# A minibinder for a HIT domain-containing protein

The target was a HIT domain-containing protein.

Target sequence: MQCPFCSRENIERQKIFENVSELVLYNLYPAGKGHCLVMPKRHVSGIRELGDGEISSLFSTVRLVAEKLKRHLNPDGFNYGINEGDAAGQTVEHCHVHILPRFKGDFVKSGVFHSNELKEEEQMKRDVREFRKLFR

Starting binder sequence: GLTPAERAQRRIDALFRALGRLQRELARVGPTARRDRRVRRFLRRAWRRYFRIFRRYRRLARAGLLTPDQQLRLAGGIENAQFGITDIAFPADQ

Here is the predicted structure of the unmutated complex.
């Protein structure tokens, strides 16, 4: 089975930043504005497969992304989440760290029930362009 | 009858509908001020629906029956539902 986070087409569609070791994708169906995914480029299923250097690099990139999001959106907080395994609800078996900016009084929005595909696609393109600019 | 492809599409459509129903209900309940028994019962039901949806998604994905776009849309929606249930369970301003 092909991993969607290793697919060149998906990466080009969602990427807002990358460095030597990590890839940062904007979530196509974000739980809130600025919902990003940070992951190693190497295909591993969870953090237990990463060496110490890789863990340090991954979370340095997470911090960088959070700092850019803080400046851009001025959220009141962040959720950082990692799901590993079916019991934890890991939907894609490629290690990824969720970064979700949070605002006082917010609630999770968005979902697949927004069925206007053309409208959703245009919103996704606008979001990717917006957040890509934070990194250049 | 239906071809294997048509049967798969019906399963995928049903899964999108089930997820949409869960997400809409989570959005309606939203962050409430209460930690009473009614919210706990709702949360238990929401988690059961969530994992049922997750297992259906996983079976379709592992069977190779989802396009890459369908896989990402379902994955994102399932993740949003998890965040939504968590928001109800741990309300920030309450």

All structures and binding outcomes described here were computed, not measured.

## The target's 107–113 stretch and N-terminal region

Trial 1 made Q23N and A92P in the starting binder, which served as the current lead. Q23, in helix 1, lay against target G111 and hydrogen-bonded to the V112 backbone, while loop residue A92 had no lasting contact. The pair was predicted to be harmless but no real help, and was not kept. N23 met target S110, P92 grazed R102 and D106, and binder F16 and L19 picked up target F113. The new contacts may have offset those lost.

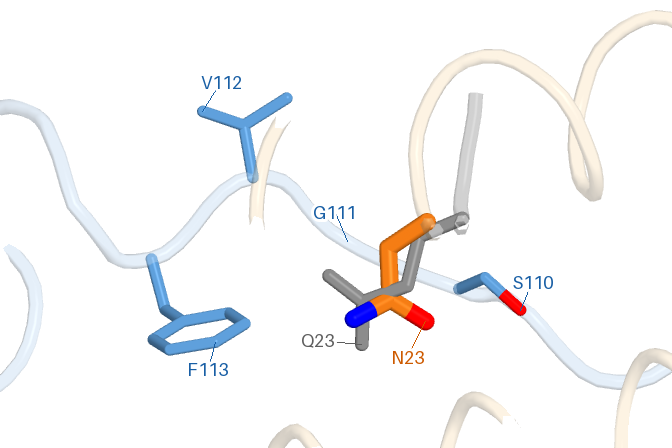
Q23N beside target S110, G111, V112 and F113, with the old side chain in gray, the new one in orange and target residues in blue. Dashes in these pictures mark polar contacts in a single prediction; the text follows the consensus of the predictions, so the two can differ.

Trial 2 combined P31S, L72A, R73L and A75V. Loop residue P31 rested on target F107; in helix 3, L72 covered target P4, N10 and L28, R73 hydrogen-bonded to Y29, and A75 touched T91. The result was a large predicted loss. S31 and A72 only brushed the target, and L73 stayed against Y29 without the hydrogen bond. Lost packing and bonding probably outweighed V75's added contact with target V92.

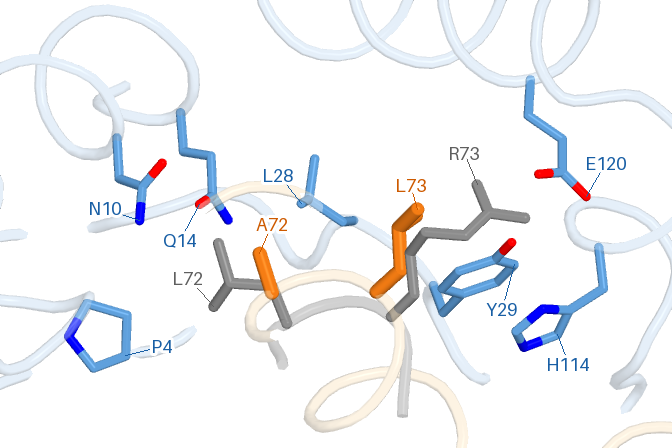
R73L and L72A near target P4, N10, L28 and Y29.

## Binder helix 3 and the surface around target H98

Trial 3 introduced F54G, Q71V, G77I and F83L. F54, in helix 2, lay across target D86, G89, Q90 and T91. In helix 3, Q71 touched target P4, G77 grazed V112, and F83 nestled among A31, H35, H98, L100 and V108. The variant came out far behind in the prediction and could not be placed reliably. Removing both aromatic rings may have cost too much buried surface.

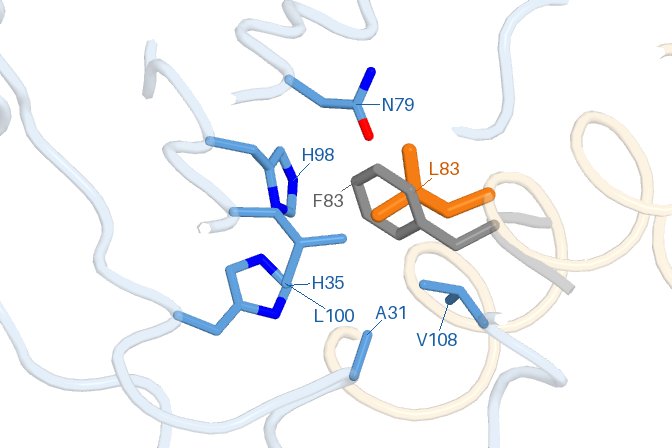
F83L among target A31, H35, H98, L100 and V108.

Trial 4 tested F16M, R24K, G84E and D87F. F16 touched target V112, R24 had no stable partner, and G84 skimmed target V108. D87 formed a salt bridge with target R102 and a hydrogen bond to the V108 backbone, although it sat near the like-charged D106. The set was predicted to impair binding severely. M16, K24 and E84 made no lasting contacts, and F87 lay against target N79, L100 and R102. That packing apparently could not replace the lost interactions.

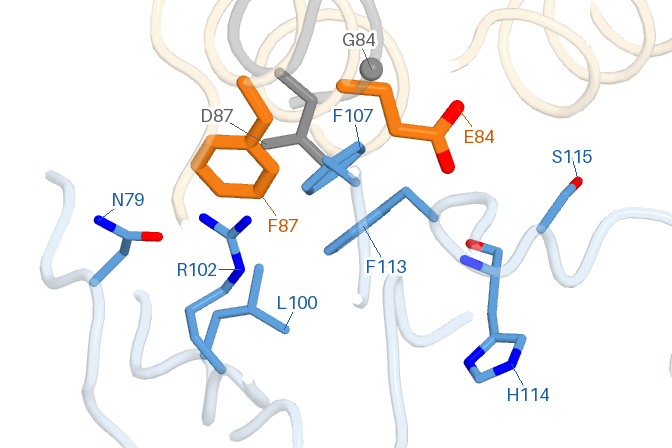
D87F and G84E with target N79, L100, R102 and F107.

Trial 5 paired A75L with N80L. A75 sat against target T91, and N80 hydrogen-bonded to the backbone of target Y29 and A31. Together they were predicted to be very harmful, and no dependable pose emerged. Leucine might have crowded position 75, and at position 80 it could not supply an amide's hydrogen bonds.

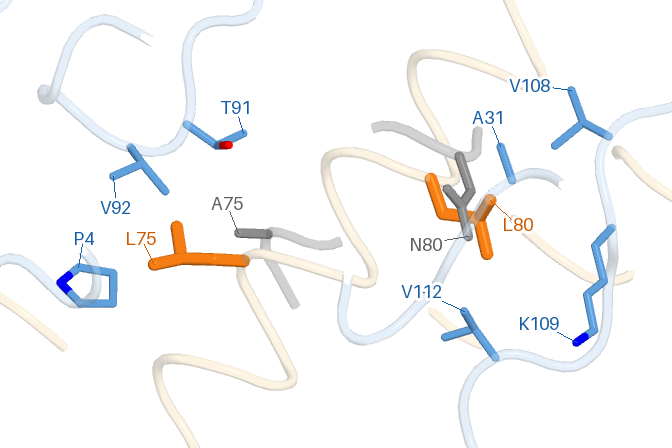
N80L and A75L near target A31, T91 and V92.

## The target's 86–93 segment and its neighbours

Trial 6 made Q23E, F54R, L72R and E79R. Q23 contacted target G111 and V112, F54 covered the segment around G89, and L72 the patch around P4. Binder E79 hydrogen-bonded to target T91 and leaned on H98. A large predicted loss followed, with no trustworthy placement. Arginines in place of hydrophobic residues and an acid plausibly put positive charge where it was poorly accommodated.

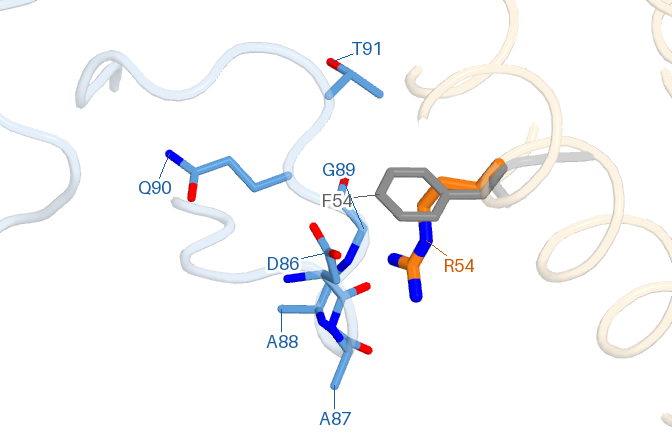
F54R, with the variant laid onto the earlier design's pose, beside target D86, G89, Q90 and T91.

Trial 7 combined L19Y and E79L. L19 touched target V112, while E79 engaged T91 and H98. These substitutions were predicted to diminish binding sharply, leaving the pose unresolved. L79 had no side-chain group to bond with target T91, though the bulkier Y19 could also have contributed.

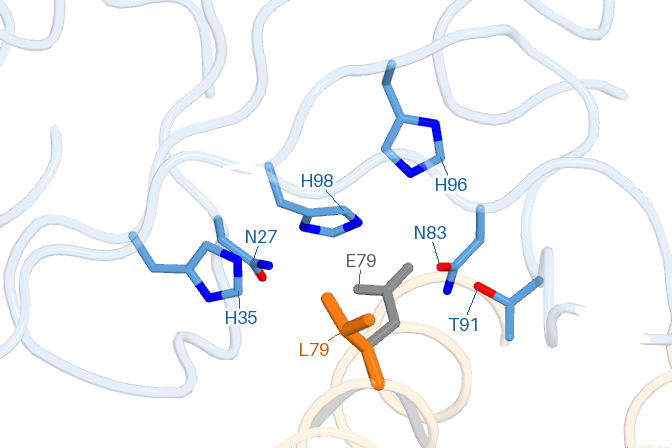
E79L near target N83, T91, H96 and H98.

Trial 8 brought together F54L, R58P, E79R and F83L. R58 formed salt bridges with target D86 and E93 and hydrogen-bonded to the Q90 and T91 backbone. Binder F54 and E79 also met target T91, and F83 filled the site by H98. The variant fell far behind in the prediction, without a credible pose. Proline removed a well-matched charge and may have distorted helix 2, but the other substitutions were suspects too.

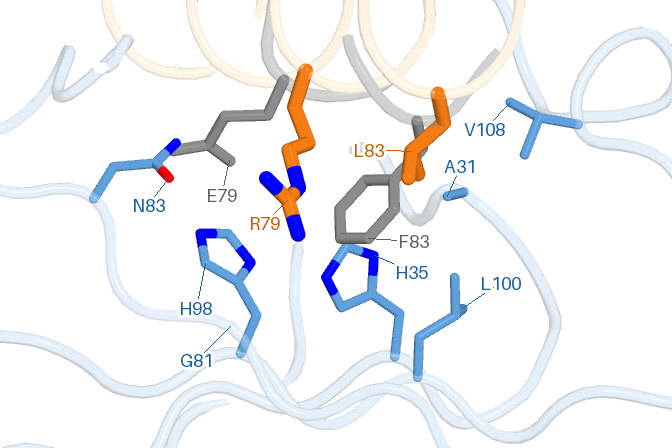
F83L and E79R with target A31, H35, N83 and H98.

Trial 9 tried G76K and F83Y. G76 lightly touched target N27 and Y29, and F83 reached A31, H35, H98, L100 and V108. The pair was predicted to impair binding. K76 spread onto target F5, N27, Y29 and L37, whereas Y83 lost A31 and H35, and binder L72 lost target N10. The added hydroxyl may have fitted poorly, or the lysine's new contacts may have reflected crowding.

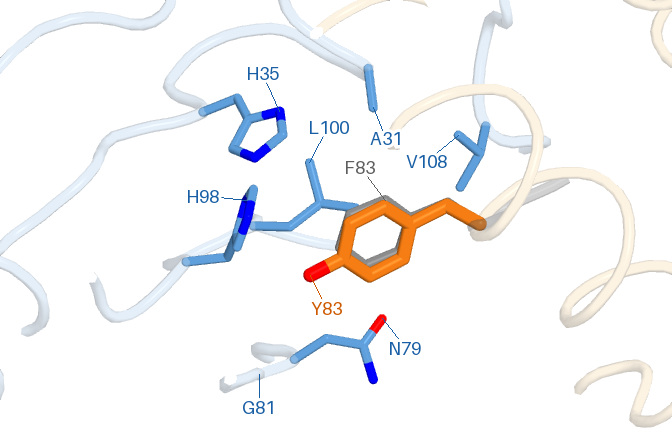
F83Y among target A31, H35, H98, L100 and V108.

Trial 10 made F54Y, P68I, D69G and I78H. F54 and I78 both rested on target T91, P68 grazed N10, and D69 formed a salt bridge with R13. This design came out behind in the prediction. The binder shifted: Y54 hydrogen-bonded to target T91, H78 met G89, and I68 reached P4 and N10. The salt bridge disappeared, as did binder Y57's hold on target T91, and the new contacts apparently did not compensate.

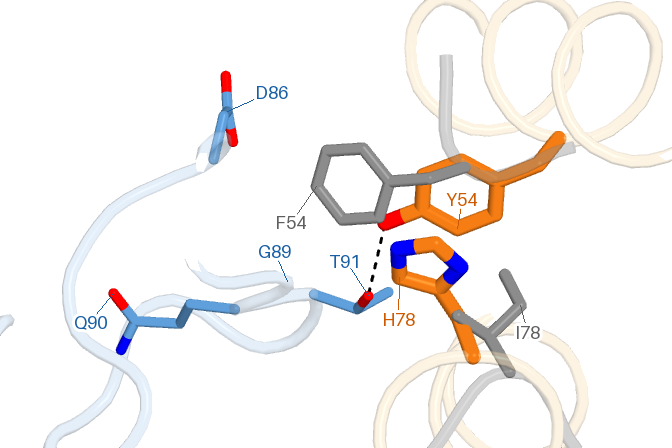
F54Y and I78H beside target D86, G89, Q90 and T91.

## Around target N83, T91 and H98

Trial 11 introduced G20A, L72R, E79F and Q82N. G20 had no regular partner, L72 covered target P4, N10 and L28, and E79 bonded to T91. Binder Q82 hydrogen-bonded to target N83 and the A88 backbone. The combination was predicted to be very harmful and yielded no reliable structure. Possible causes included charge at 72, the missing acid at 79 and a shorter reach at 82.

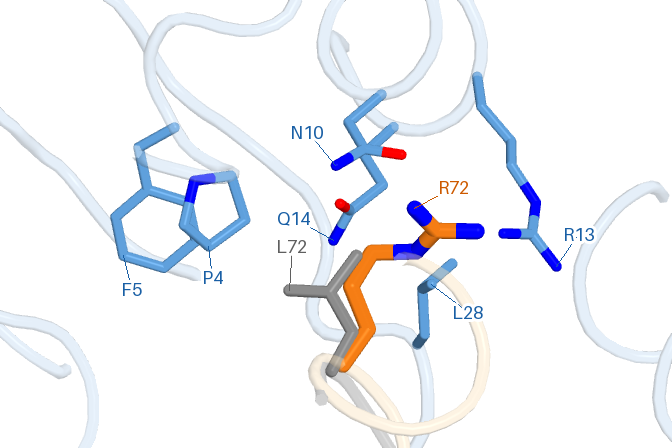
L72R, with the variant superimposed on the earlier design's pose, near target P4, F5, N10, R13 and L28.

Trial 12 paired F51I with F83E. F51 only skimmed target D86 and A87, while F83 occupied the site lined by H98 and V108. The outcome was a predicted loss. I51 made no lasting contact, and E83 merely brushed target A31 and V108. Binder E79 also lost target H98, and binder Q82 lost its hydrogen bonds, suggesting that the ring at 83 had helped seat its neighbours.

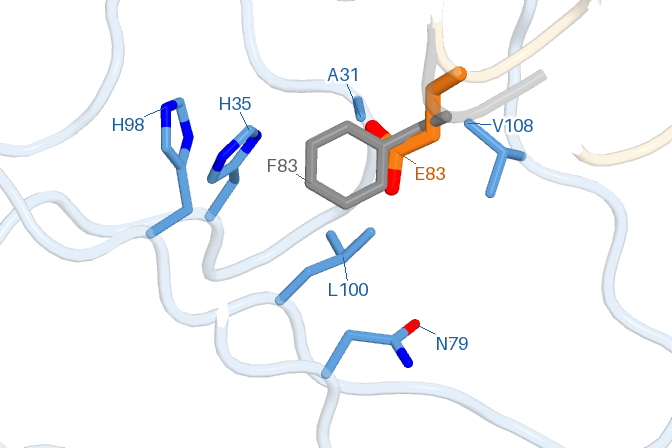
F83E with target A31, H35, H98, L100 and V108.

Trial 13 tested R58H, L72K, N80A and G84K. R58 bridged target D86 and E93, L72 covered the P4 patch, N80 bonded to the Y29 and A31 backbone, and G84 grazed V108. The substitutions were predicted to diminish binding greatly, and the pose was uncertain. Histidine, shorter than arginine and mostly neutral, probably could not maintain the salt bridges, and alanine offered no side-chain hydrogen bonds.

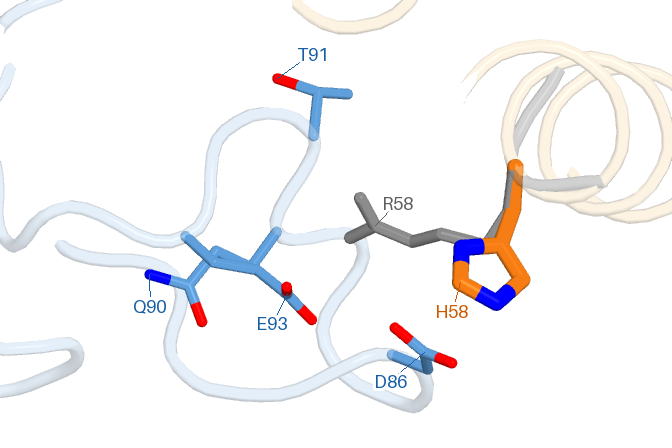
R58H, with the variant laid onto the earlier design's pose, beside target D86, Q90, T91 and E93.

Trial 14 made L26I and E79D. L26, in helix 1, had no persistent contact, and E79 engaged target T91 and H98. The result was a large predicted gain, and this variant became the current lead. I26 reached target F107, D79 retained the T91 hydrogen bond and H98 contact, and binder D87 added packing against target V108. The shorter acid may have held the same partners with less flexibility while isoleucine added hydrophobic contact, but their contributions could not be separated.

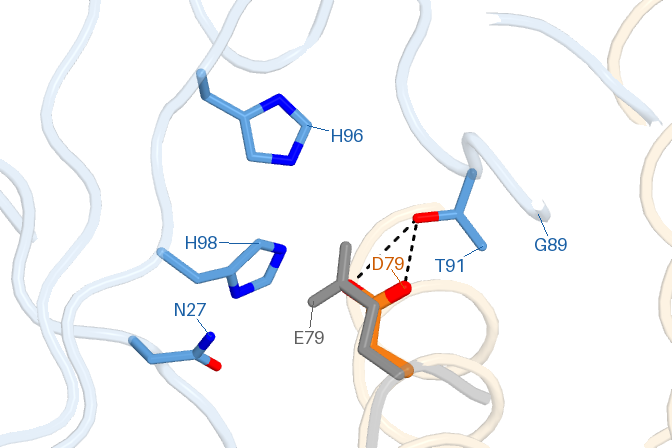
E79D near target G89, T91, H96 and H98.

## Binder helices 1 and 2 and the start of helix 3

Trial 15 added Q23N, V39A, F51W and D69E to the current lead. In that design, Q23 touched target S110 and F113, V39 had no steady partner, F51 skimmed target D86 and A87, and D69 paired with R13. The set was predicted to improve binding and was carried forward. W51 settled against target G89, E69 kept the salt bridge, N23 retained S110, and A39 remained out of contact. Binder P68 and L72 gained target N10 and F5, respectively, and binder R73 recovered its hydrogen bond to Y29. The larger ring or longer acid may have improved the fit; Q23N had brought no evident benefit alongside A92P in trial 1.

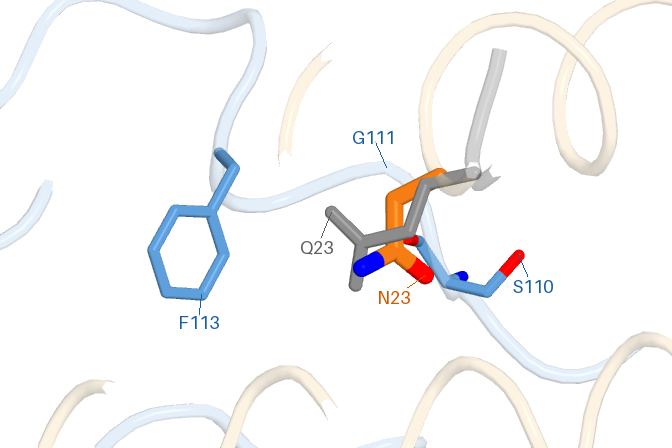
Q23N beside target S110, G111 and F113.

Trial 16 put F16L, F54R, D79R and F83R into the updated current lead. F16 lay on target F113, F54 covered the segment around G89, D79 engaged T91 and H98, and F83 contacted A31, H35, H98 and V108. The variant came out far behind in the prediction, with no convincing placement. As in trial 6, arginine seemed a poor replacement for hydrophobic packing or an acid's hydrogen bond.

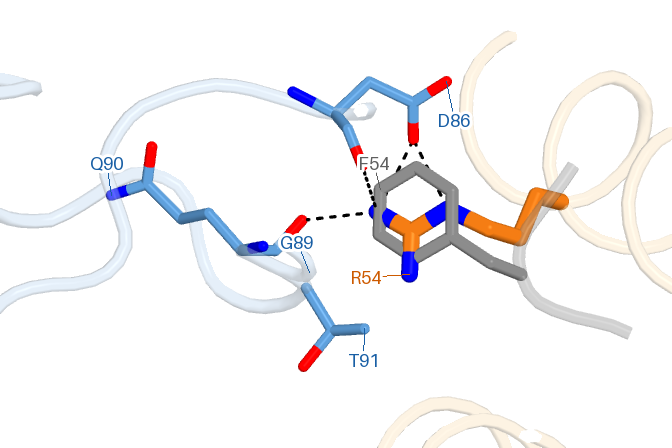
F54R with target D86, G89, Q90 and T91.

Trial 17 combined Y57I, R62Y, R73I and F83N. Y57 bonded to the target's T91 backbone, and R62 bridged target D86 and E93. R73 contacted target L28 and Y29 and paired with E117, while F83 sat by H98. The predicted loss was large, and no pose could be trusted. Giving up salt bridges, hydrogen bonds and aromatic packing together probably left too little to hold the binder.

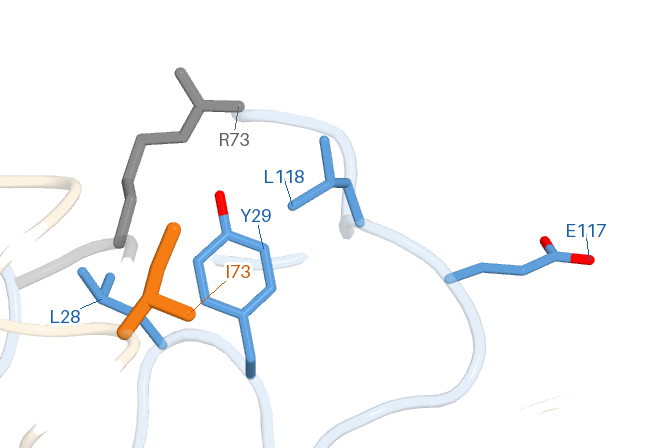
R73I near target L28, Y29, E117 and L118.

## The whole interface

The best design overall came from trial 15 and carried Q23N, L26I, V39A, F51W, D69E and E79D. It came out far ahead of the starting binder in the prediction, with a confidently modelled interface.

Final binder sequence: GLTPAERAQRRIDALFRALGRLNREIARVGPTARRDRRARRFLRRAWRRYWRIFRRYRRLARAGLLTPEQQLRLAGGIDNAQFGITDIAFPADQ

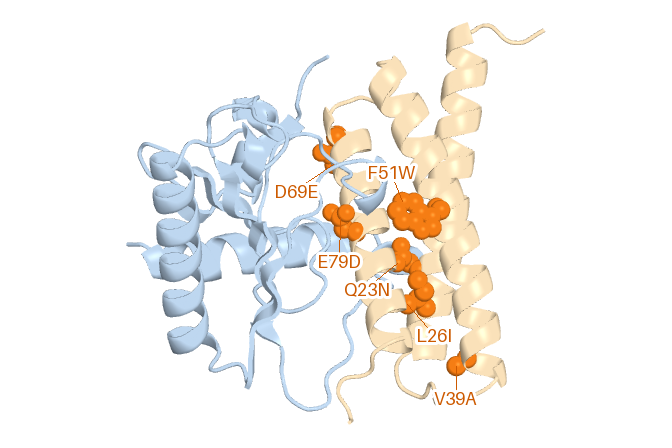
The final complex, with the target in pale blue, the binder in pale orange and side chains that differ from the start as orange spheres.

Because substitutions always came in groups, the preferences at individual positions remained inferences. In binder helix 3, the predictions favored an acid at 79 against target T91 and H98, with aspartate in the best designs, and phenylalanine at 83 among target A31, H35, H98 and V108. They also favored leucine at 72 by target P4, a small residue at 75, and the hydrogen-bonding amides N80 and Q82. Binder acids at 69 and 87 complemented target R13 and R102, and binder R73 served target Y29 and E117.

In helix 2, the predictions favored aromatic W51, F54 and Y57 against the target's 86–93 segment, with R58 and R62 facing its acids D86 and E93. In helix 1, hydrophobic F16, L19 and I26 covered target F113 and F107, while position 23 accepted either amide.

The changes to avoid were those that recurred in predicted losses: replacing binder F83 or F54, even with tyrosine; putting a hydrophobic or positive residue at 79; shrinking L72 or making it positive; and removing the polar groups of R58, R73 or N80. The predictions favored modest changes in shape that added packing while preserving the existing charge pairs and the hydrogen bonds around target T91.